Client: What surface of the target does this nanobody cover?

Consultant: It covers several strands and adjoining loops of a Burkholderiales (S)-ureidoglycine aminohydrolase cupin domain-containing protein. Every structure here is computed, and every gain, loss or lack of change is an estimate rather than a measurement.

Client: The target sequence is: MSIQIVHSSSTTNDLTNKGMVPVPLSEPACQIAALEVKVRERLDCKTGIWECSPGRFERQSASGEVMHILCGSGEFAARDGTVYAFKSGDTLFFPPDTYGTWTIQETLRKVYVLI

The starting nanobody, numbered sequentially rather than by an antibody scheme, is: QVQLQESGGGLVQAGDSLRLSCTTSGSTFSRYIMGWFRQAPGEEREFGASILTDGYTFYADSVKGRFTISRDNAKNTVYLQMNSLKAEDTAVYYCAAFDEDDDRYYGYEFYWGQGTQVTVSS

The two are predicted to dock like this:
């Protein structure tokens, strides 16, 4: 039985390049890198470190999500017209069925947990 | 696991229309975001269009106004209607599927079809 640690999450080079975001809305398309952390006995929880280059993309999420921004900045524009700006140090709590447009202004890295 | 099969590609002249189809199997189709990507010779695969599970659609600027993506959940099929085709639309067109709550969204592994060639002659 062991606890998993991602040392120096904000600066680690252990993220794997994952290519473009699924629904890019800008050119060049945002590029993603990620390090997934699979928690023993909770493999149903998606957690890890995620990084995204500047640009815009559409995201559809059926799950709720907790995100802590390690570096970078951006905005989320919900479909009701509300815009949420965020930057390093912010923690975001998304309810299930959160749909909208992400704008990444400076390369953004976050810790994420889908709930 | 989902399997994707494209059809409808071919050789056409500039200005023509063509409709691509992509049929899925294995998994619940209505759960997936569906997309069409394309790859011209010597270039990287690039985004063309996507349709979300709730029907919203998104397009690359290069095809906006000319291409229309649609889905028929009863037939497990996504379509790409391509109008006013240009020589620069020549590419292999790939159907893609992904579930945004899956490792694949954060890990990027789309399910991909085999591709269908579209060639637009001037």
């Amino acid at each position: 039985m062991s606890i998993q640690i991602v040392h120096s999450s904000s600066t680690t080079n252990d993220l794997t390049n994952k290519g473009m975001v699924p629904v890019p809305l800008s050119e060049p398309a945002c590029q993603i890198a990620a390090l997934e952390v699979k928690v023993r006995e909770r493999l149903d929880c998606k957690t890890g470190i995620w990084e995204c280059s500047p640009g815009r993309f559409e995201r559809q999420s059926a799950s709720g999500e907790v995100m802590h921004i390690l570096c970078g900045s951006g905005e989320f524009a919900a479909r009701d017209g509300t815009v949420y700006a965020f930057k390093s140090g912010d923690t975001l709590f998304f309810p299930p069925d959160t749909y909208g447009t992400w704008t990444i202004q400076e390369t953004l890295r976050k810790v994420y947990v889908l709930i | 696991q989902v399997q994707l099969q494209e059809s409808g590609g071919g050789l056409v002249q500039a200005g023509d229309s063509l409709r691509l189809s992509c049929t899925t199997s294995g998994s619940t189709f209505s759960r997936y975001i569906m997309g069409w990507f394309r790859q011209a010779p010597g270039e990287e695969r690039e985004f063309g269009a996507s349709i979300l599970t709730d029907g919203y659609t998104f397009y690359a600027d290069s095809v906006k106004g000319r291409f229309t993506i649609s889905r028929d959940n009863a037939k497990n099929t996504v379509y790409l209607q391509m109008n006013s085709l240009k020589a620069e639309d020549t590419a292999v067109y790939y159907c893609a599927a992904f579930d945004e709550d899956d490792d694949r969204y954060y890990g990027y592994e789309f399910y991909w079809g085999q591709g269908t060639q579209v060639t637009v002659s001037s």

What do S50N, D54E and F58K do together in CDR2?

Consultant: The binder's Ser50 rests on target Val23, Asp54 forms a salt bridge with Arg79, and Phe58 lies against Val23, Leu25 and Glu58. The variant is predicted to weaken binding greatly, and no reliable pose emerges. Putting lysine on a largely hydrophobic patch may contribute.

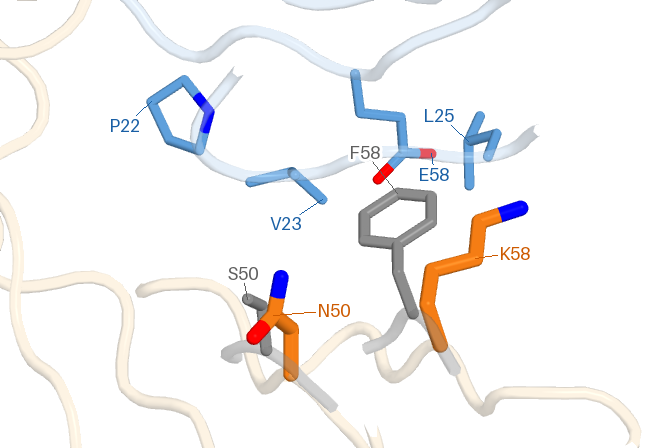
F58K and S50N near target Val23, Leu25 and Glu58, with old side chains gray, new ones orange and target residues blue. Each close-up shows one of several predicted models, with close polar atoms joined by dashes; some don't hold up in repeat predictions, and the text doesn't count them.

Client: And D54N, Y56M and F98Y?

Consultant: Asp54 and Tyr56 both meet target Arg79, while Phe98 in CDR3 sits on Pro22. This ranks lower. Met56 and Tyr98 keep those partners, but neutral Asn54 only grazes Gln60 and Tyr99, so the missing salt bridge is a plausible cause.

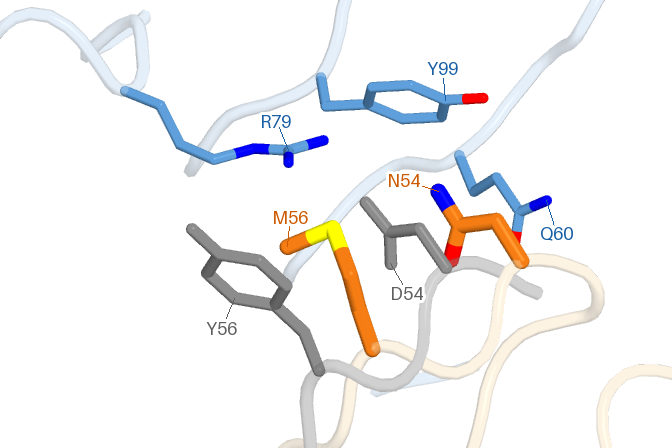
D54N and Y56M with target Gln60, Arg79 and Tyr99.

Client: What about L52K?

Consultant: Leu52 in CDR2 leans on target Gln60. The predicted loss is large, with no dependable pose. Lysine may bring an unwelcome charge into a snug site near target Arg79.

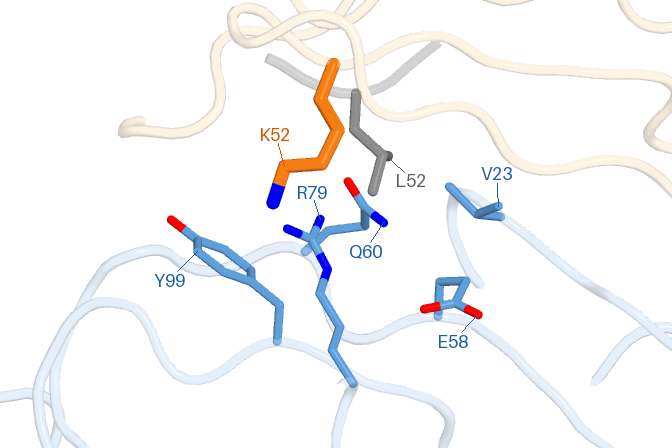
L52K with target Glu58, Gln60 and Arg79.

Client: How does E100D fare?

Consultant: Glu100 in CDR3 touches target Gln60 and hydrogen-bonds to the Ala62 backbone. The substitution is predicted to be tolerated. The shorter Asp100 bonds to Gln60 instead, perhaps an even trade. The template, our best design so far, remains the starting sequence.

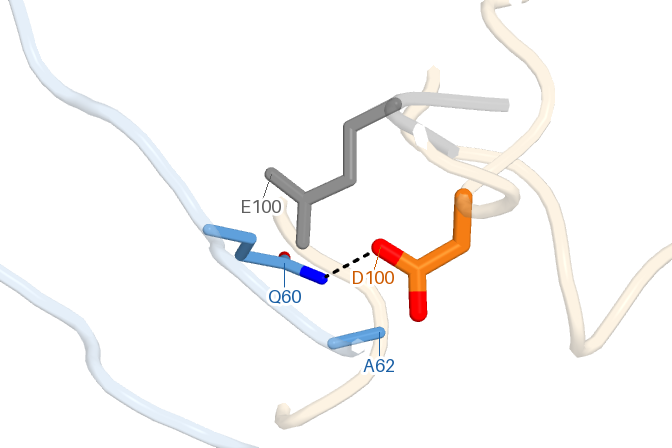
E100D with target Gln60 and Ala62, the old binder overlaid on the new pose.

Client: And F98W?

Consultant: Phe98 is a contact for target Pro22. Tryptophan is expected to hurt badly, and the complex cannot be placed with confidence. Its double ring may be too bulky here.

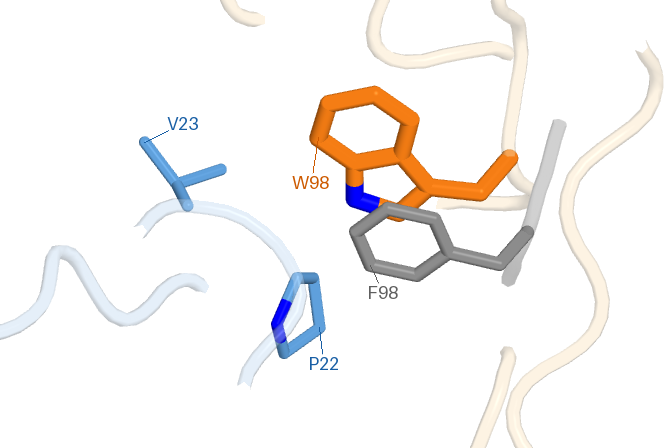
F98W with target Pro22 and Val23.

Client: What of D54S, D101G and Y106Q?

Consultant: Asp54 pairs with target Arg79, and Asp101 brushes Ala62. Tyr106 in CDR3 nestles against Trp50, Glu65, Lys110 and Tyr112, hydrogen-bonding to Arg59, Glu65 and Lys110. The variant ranks far lower. None of the new residues holds a steady contact, the pose moves, and binder Thr53 and Tyr105 lose contacts too. Removing two anchors at once is probably too much.

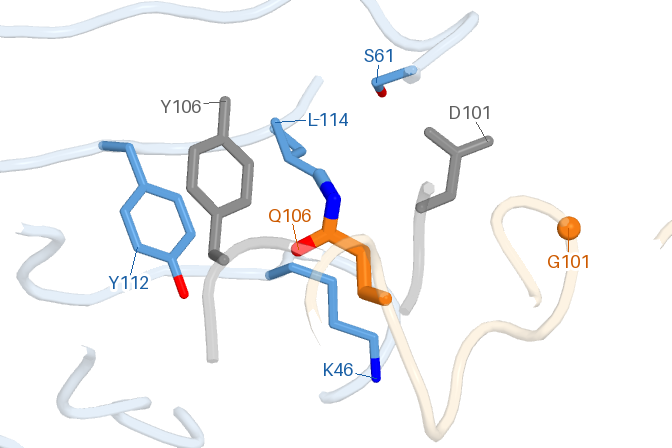
Y106Q and D101G with target Ser61, Tyr112 and Leu114, the old binder overlaid on the new pose.

Client: What does F98Y do alone?

Consultant: It adds a hydroxyl to the ring on target Pro22. The predicted effect is neutral, and Tyr98 keeps that contact. This points toward the CDR2 substitutions as the cause when F98Y accompanies D54N and Y56M.

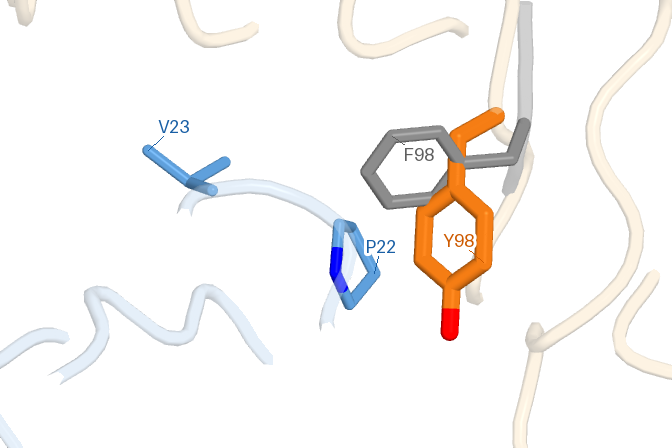
F98Y with target Pro22 and Val23.

Client: And S50L, T53I and D101H?

Consultant: Ser50 touches target Val23, Thr53 hydrogen-bonds to Gln60 through both backbone and side chain, and Asp101 skims Ala62. The set is predicted to be very damaging, leaving no trustworthy pose. Leucine may crowd Val23, and isoleucine lacks threonine's hydroxyl, but neither is tested alone.

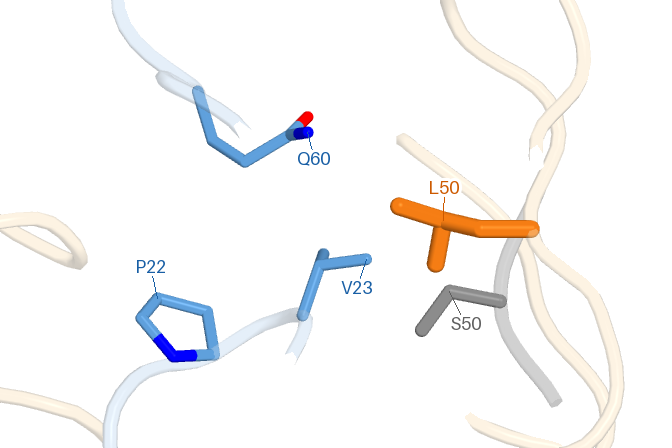
S50L with target Pro22, Val23 and Gln60.

Client: How about T28N, L52F and F98W?

Consultant: Thr28 in CDR1 has no lasting target contact, Leu52 meets Gln60, and Phe98 meets Pro22. This is a large predicted loss, without a credible pose. F98W does that by itself, so we learn little about the other two.

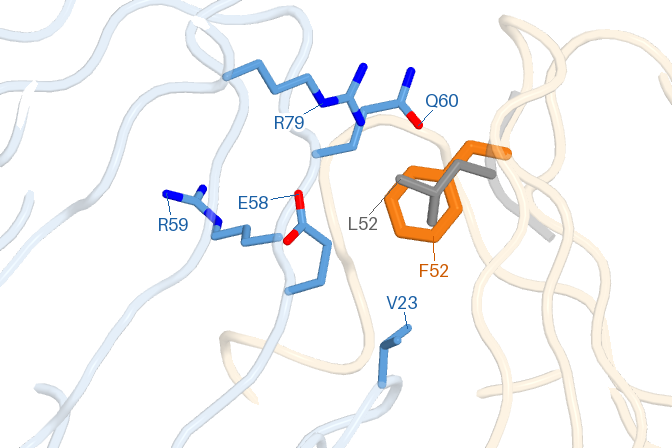
L52F with target Val23, Gln60 and Arg79.

Client: What happens with D101W, Y106I and Y108M in CDR3?

Consultant: Asp101 lightly touches target Ala62, Tyr106 holds its network around Trp50 and Glu65, and Tyr108 grazes Lys18 and Val21. The ranking is about unchanged. In a shifted pose, Ile106 keeps only Tyr112 and Met108 has no steady partner, but Trp101 settles on Ala62 and Leu52 reaches Tyr99. New packing may offset the lost hydrogen bonds.

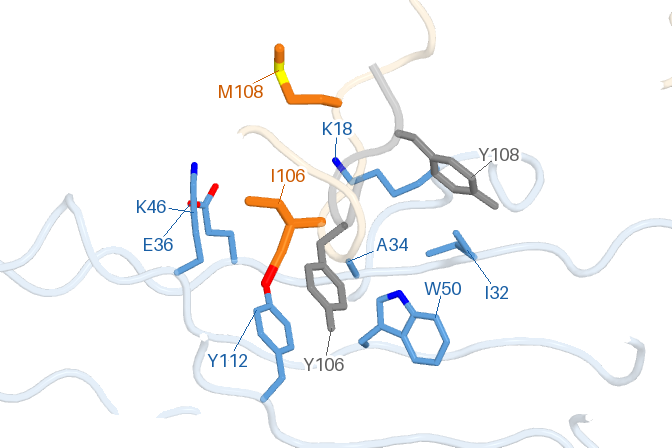
Y106I and Y108M with target Lys18, Trp50 and Tyr112.

Client: And T53D, Y56F and Y108F?

Consultant: Thr53 bonds to and packs against target Gln60, Tyr56 lies on Arg79, and Tyr108 is marginal. The variant is predicted to weaken binding. Asp53 bonds to Gln60 and Tyr99, Phe56 stays on Arg79, and Phe108 makes no stable contact. Losing threonine's backbone bond and packing may matter.

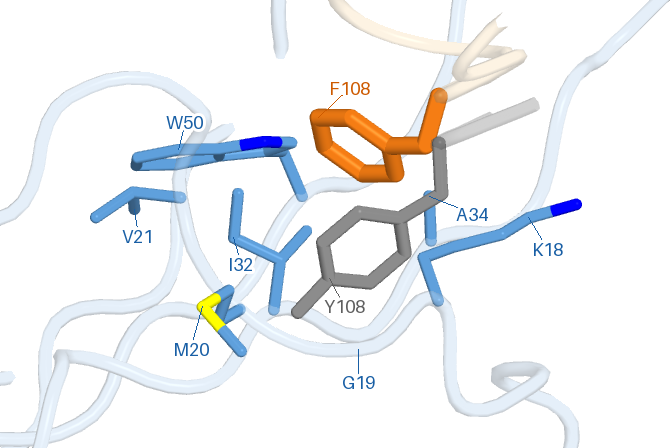
Y108F with target Lys18, Val21 and Ile32.

Client: What about Y105W, Y106F and Y108L?

Consultant: Tyr105 touches target Pro22 and Arg59, Tyr106 bonds to Arg59, Glu65 and Lys110, and Tyr108 skims Lys18 and Val21. These are predicted to be tolerated. Phe106 packs against Ala34, Trp50 and Tyr112, and Leu108 stays peripheral. Trp105 reaches target Trp50, Arg59, Trp102 and Lys110 and bonds to Glu65, apparently taking over part of Tyr106's role.

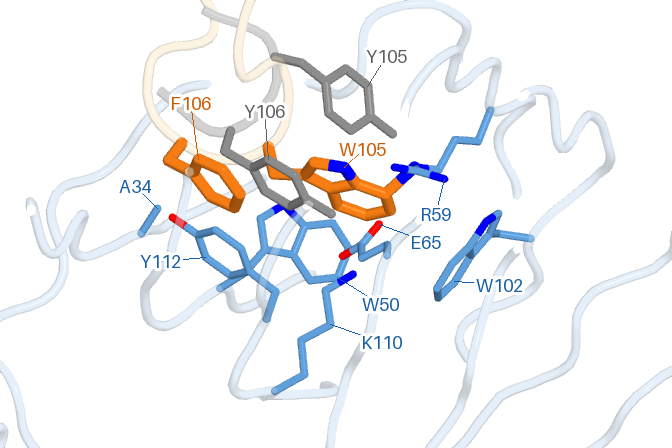
Y106F and Y105W with target Trp50, Glu65, Lys110 and Tyr112.

Client: And F98L?

Consultant: This replaces the ring on target Pro22 with a branched chain. It ranks far lower and yields no convincing pose. Hydrophobicity alone seems insufficient, as the proline appears to favor a single flat ring.

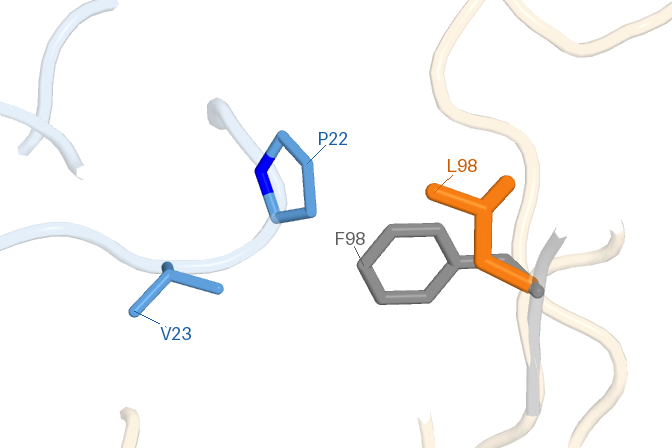
F98L with target Pro22 and Val23.

Client: What does D54F do?

Consultant: It removes the acid paired with target Arg79, and is expected to hurt. Phe54 packs against Gln60 and Tyr99, while binder Thr53 loses its packing on Gln60. The ring seemingly cannot repay the salt bridge.

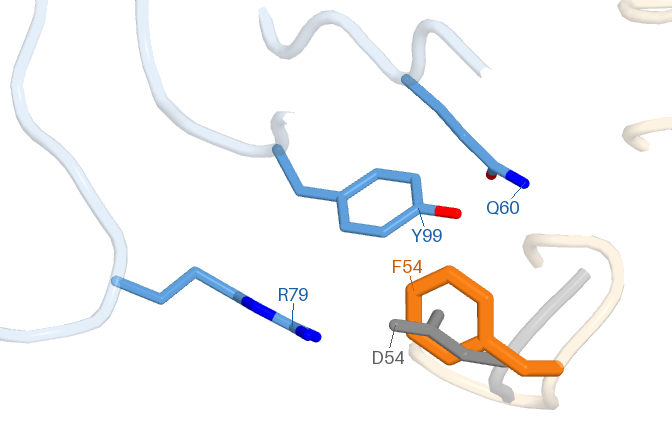
D54F with target Gln60, Arg79 and Tyr99.

Client: How do D103K, G107A and F110M fare?

Consultant: In CDR3, Asp103 touches target Lys46, Gly107 grazes Lys18, and Phe110 rests on Pro22. The variant is predicted to strengthen binding and becomes the template. All three keep their partners, while binder Tyr108 gains a hydrogen bond to target Trp50 and Tyr105 leaves Pro22. The loop may settle better, but the contacts do not single out a cause.

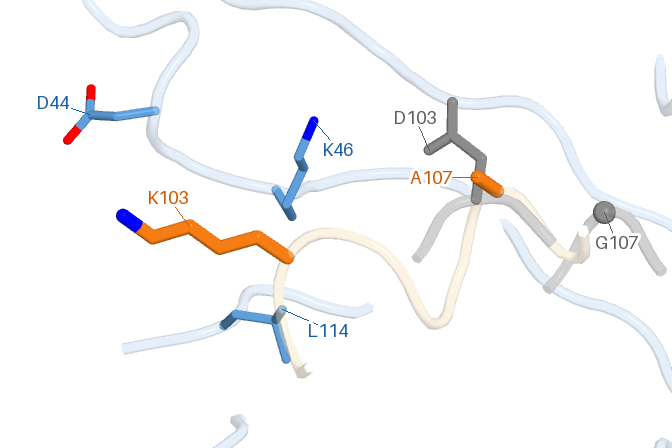
D103K and G107A with target Asp44, Lys46 and Leu114, the old binder overlaid on the new pose.

Client: On that template, what about F58H, Y105E and Y108I?

Consultant: Phe58 covers target Val23, Leu25 and Glu58, Tyr105 touches Arg59, and Tyr108 now packs against Lys18, Ile32 and its bonding partner Trp50. The predicted loss is large. His58 keeps its contacts and adds a bond to Glu58. Glu105 finds new hydrogen bonds but sits near target Glu65, and Ile108 loses steady contact. Charge repulsion and lost packing are likely contributors.

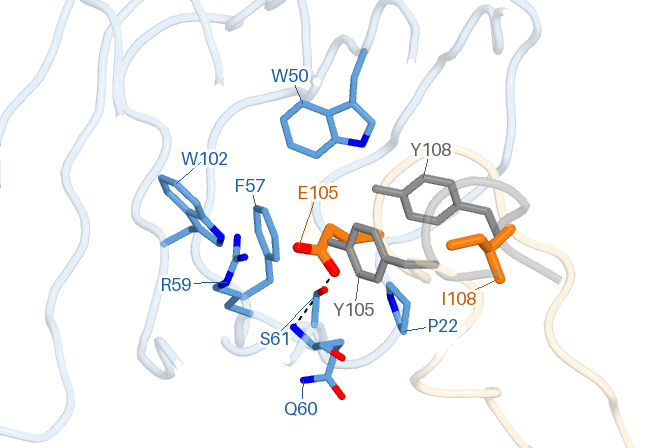
Y105E and Y108I with target Trp50, Arg59 and Gln60, the old binder overlaid on the new pose.

Client: And F98G, Y105W and A107Y?

Consultant: Phe98 sits on target Pro22, Tyr105 meets Arg59, and Ala107 brushes Lys18. This ranks lower. The pose shifts, and Gly98 and Trp105 hold no steady contacts. Tyr107 packs on Trp50 and Leu114 and bonds to Glu65 and Lys110, while Tyr106 loses Trp50 and two hydrogen bonds. The tyrosines may compete for one site, with the ring on Pro22 gone as well.

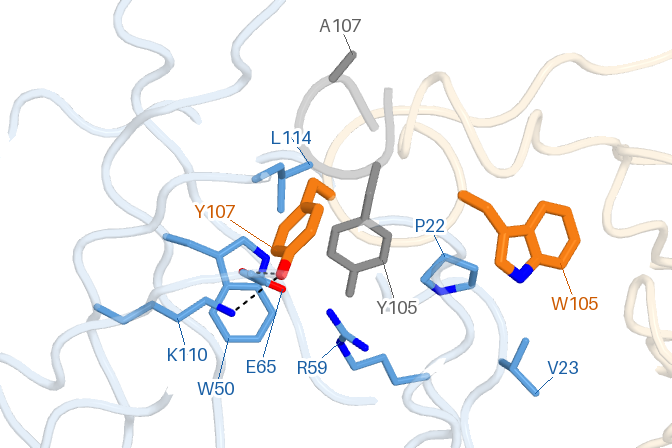
A107Y and Y105W with target Trp50, Glu65 and Lys110, the old binder overlaid on the new pose.

Client: What does E100H do?

Consultant: In this template, Glu100 touches target Arg59 and Gln60 and bonds to the Gln60 backbone. Histidine is predicted to be advantageous and is carried forward. It packs against Gln60 and Ala62 and hydrogen-bonds to Tyr99, a combination neither acid makes, which may explain the gain. Binder Asp102 reaches Leu114, though it also nears Glu65, and Ala107 settles on Lys18, while Tyr105 and Tyr106 give up some contacts.

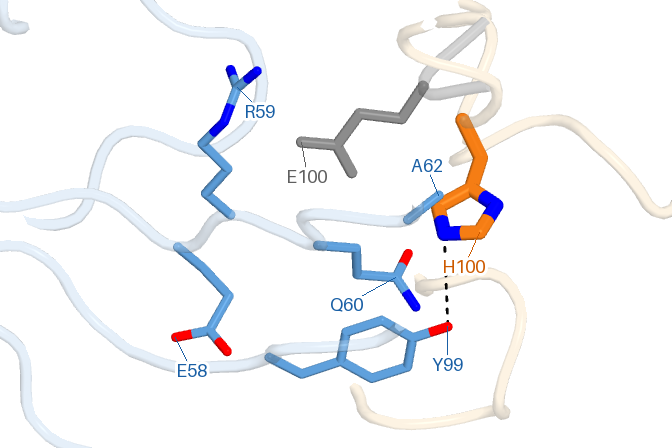
E100H with target Gln60, Ala62 and Tyr99.

Client: And H100E, K103D and A107G, which restore starting residues?

Consultant: His100 engages target Gln60, Ala62 and Tyr99, Lys103 skims Lys46, Ser63 and Leu114, and Ala107 rests on Lys18. The reversal is predicted to weaken binding sharply. Glu100 keeps Gln60 and Ala62 but misses Tyr99, Asp103 packs on Lys46, and Gly107 only grazes Lys18. Binder Asp102 loses its hydrogen bonds to Ala62 and Ser63, suggesting that these positions help arrange the loop.

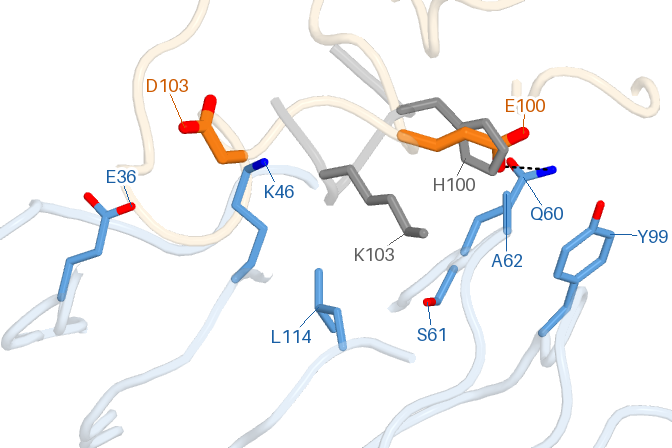
H100E and K103D with target Lys46, Gln60, Ala62 and Tyr99.

Client: Which design comes out best overall?

Consultant: The one carrying E100H, D103K, G107A and F110M, which ranks far higher than the start and has a confidently predicted interface. Its sequence is: QVQLQESGGGLVQAGDSLRLSCTTSGSTFSRYIMGWFRQAPGEEREFGASILTDGYTFYADSVKGRFTISRDNAKNTVYLQMNSLKAEDTAVYYCAAFDHDDKRYYAYEMYWGQGTQVTVSS

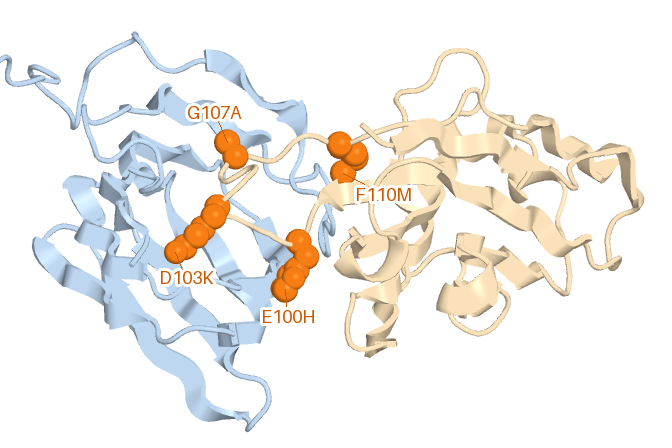
The final complex, with the target pale blue, the binder pale orange and side chains that differ from the start as orange spheres.

Client: So what does this target want from a binder?

Consultant: The predictions favor hydrophobic cover for the target stretch from Met20 to Leu25, supplied by framework Phe37 and Phe47, CDR2 Phe58, and phenylalanine or tyrosine at 98. In CDR2 they favor keeping small Ser50 on Val23, Leu52 and Thr53 on Gln60, and Asp54 paired with Arg79.

In CDR3 they favor histidine at 100, reaching target Tyr99, and an aromatic side chain against Trp50 and Glu65. Tyr106 supplies that, though hydrophobic replacements are tolerated alongside other substitutions. Lys103, Ala107 and Met110 are supported only as a group.

They disfavor lysine at 52, tryptophan or leucine at 98, and giving up the salt bridge at 54. Less certainly, since these changes come with others, they argue against enlarging position 50 or placing an acid at 105 beside target Glu65.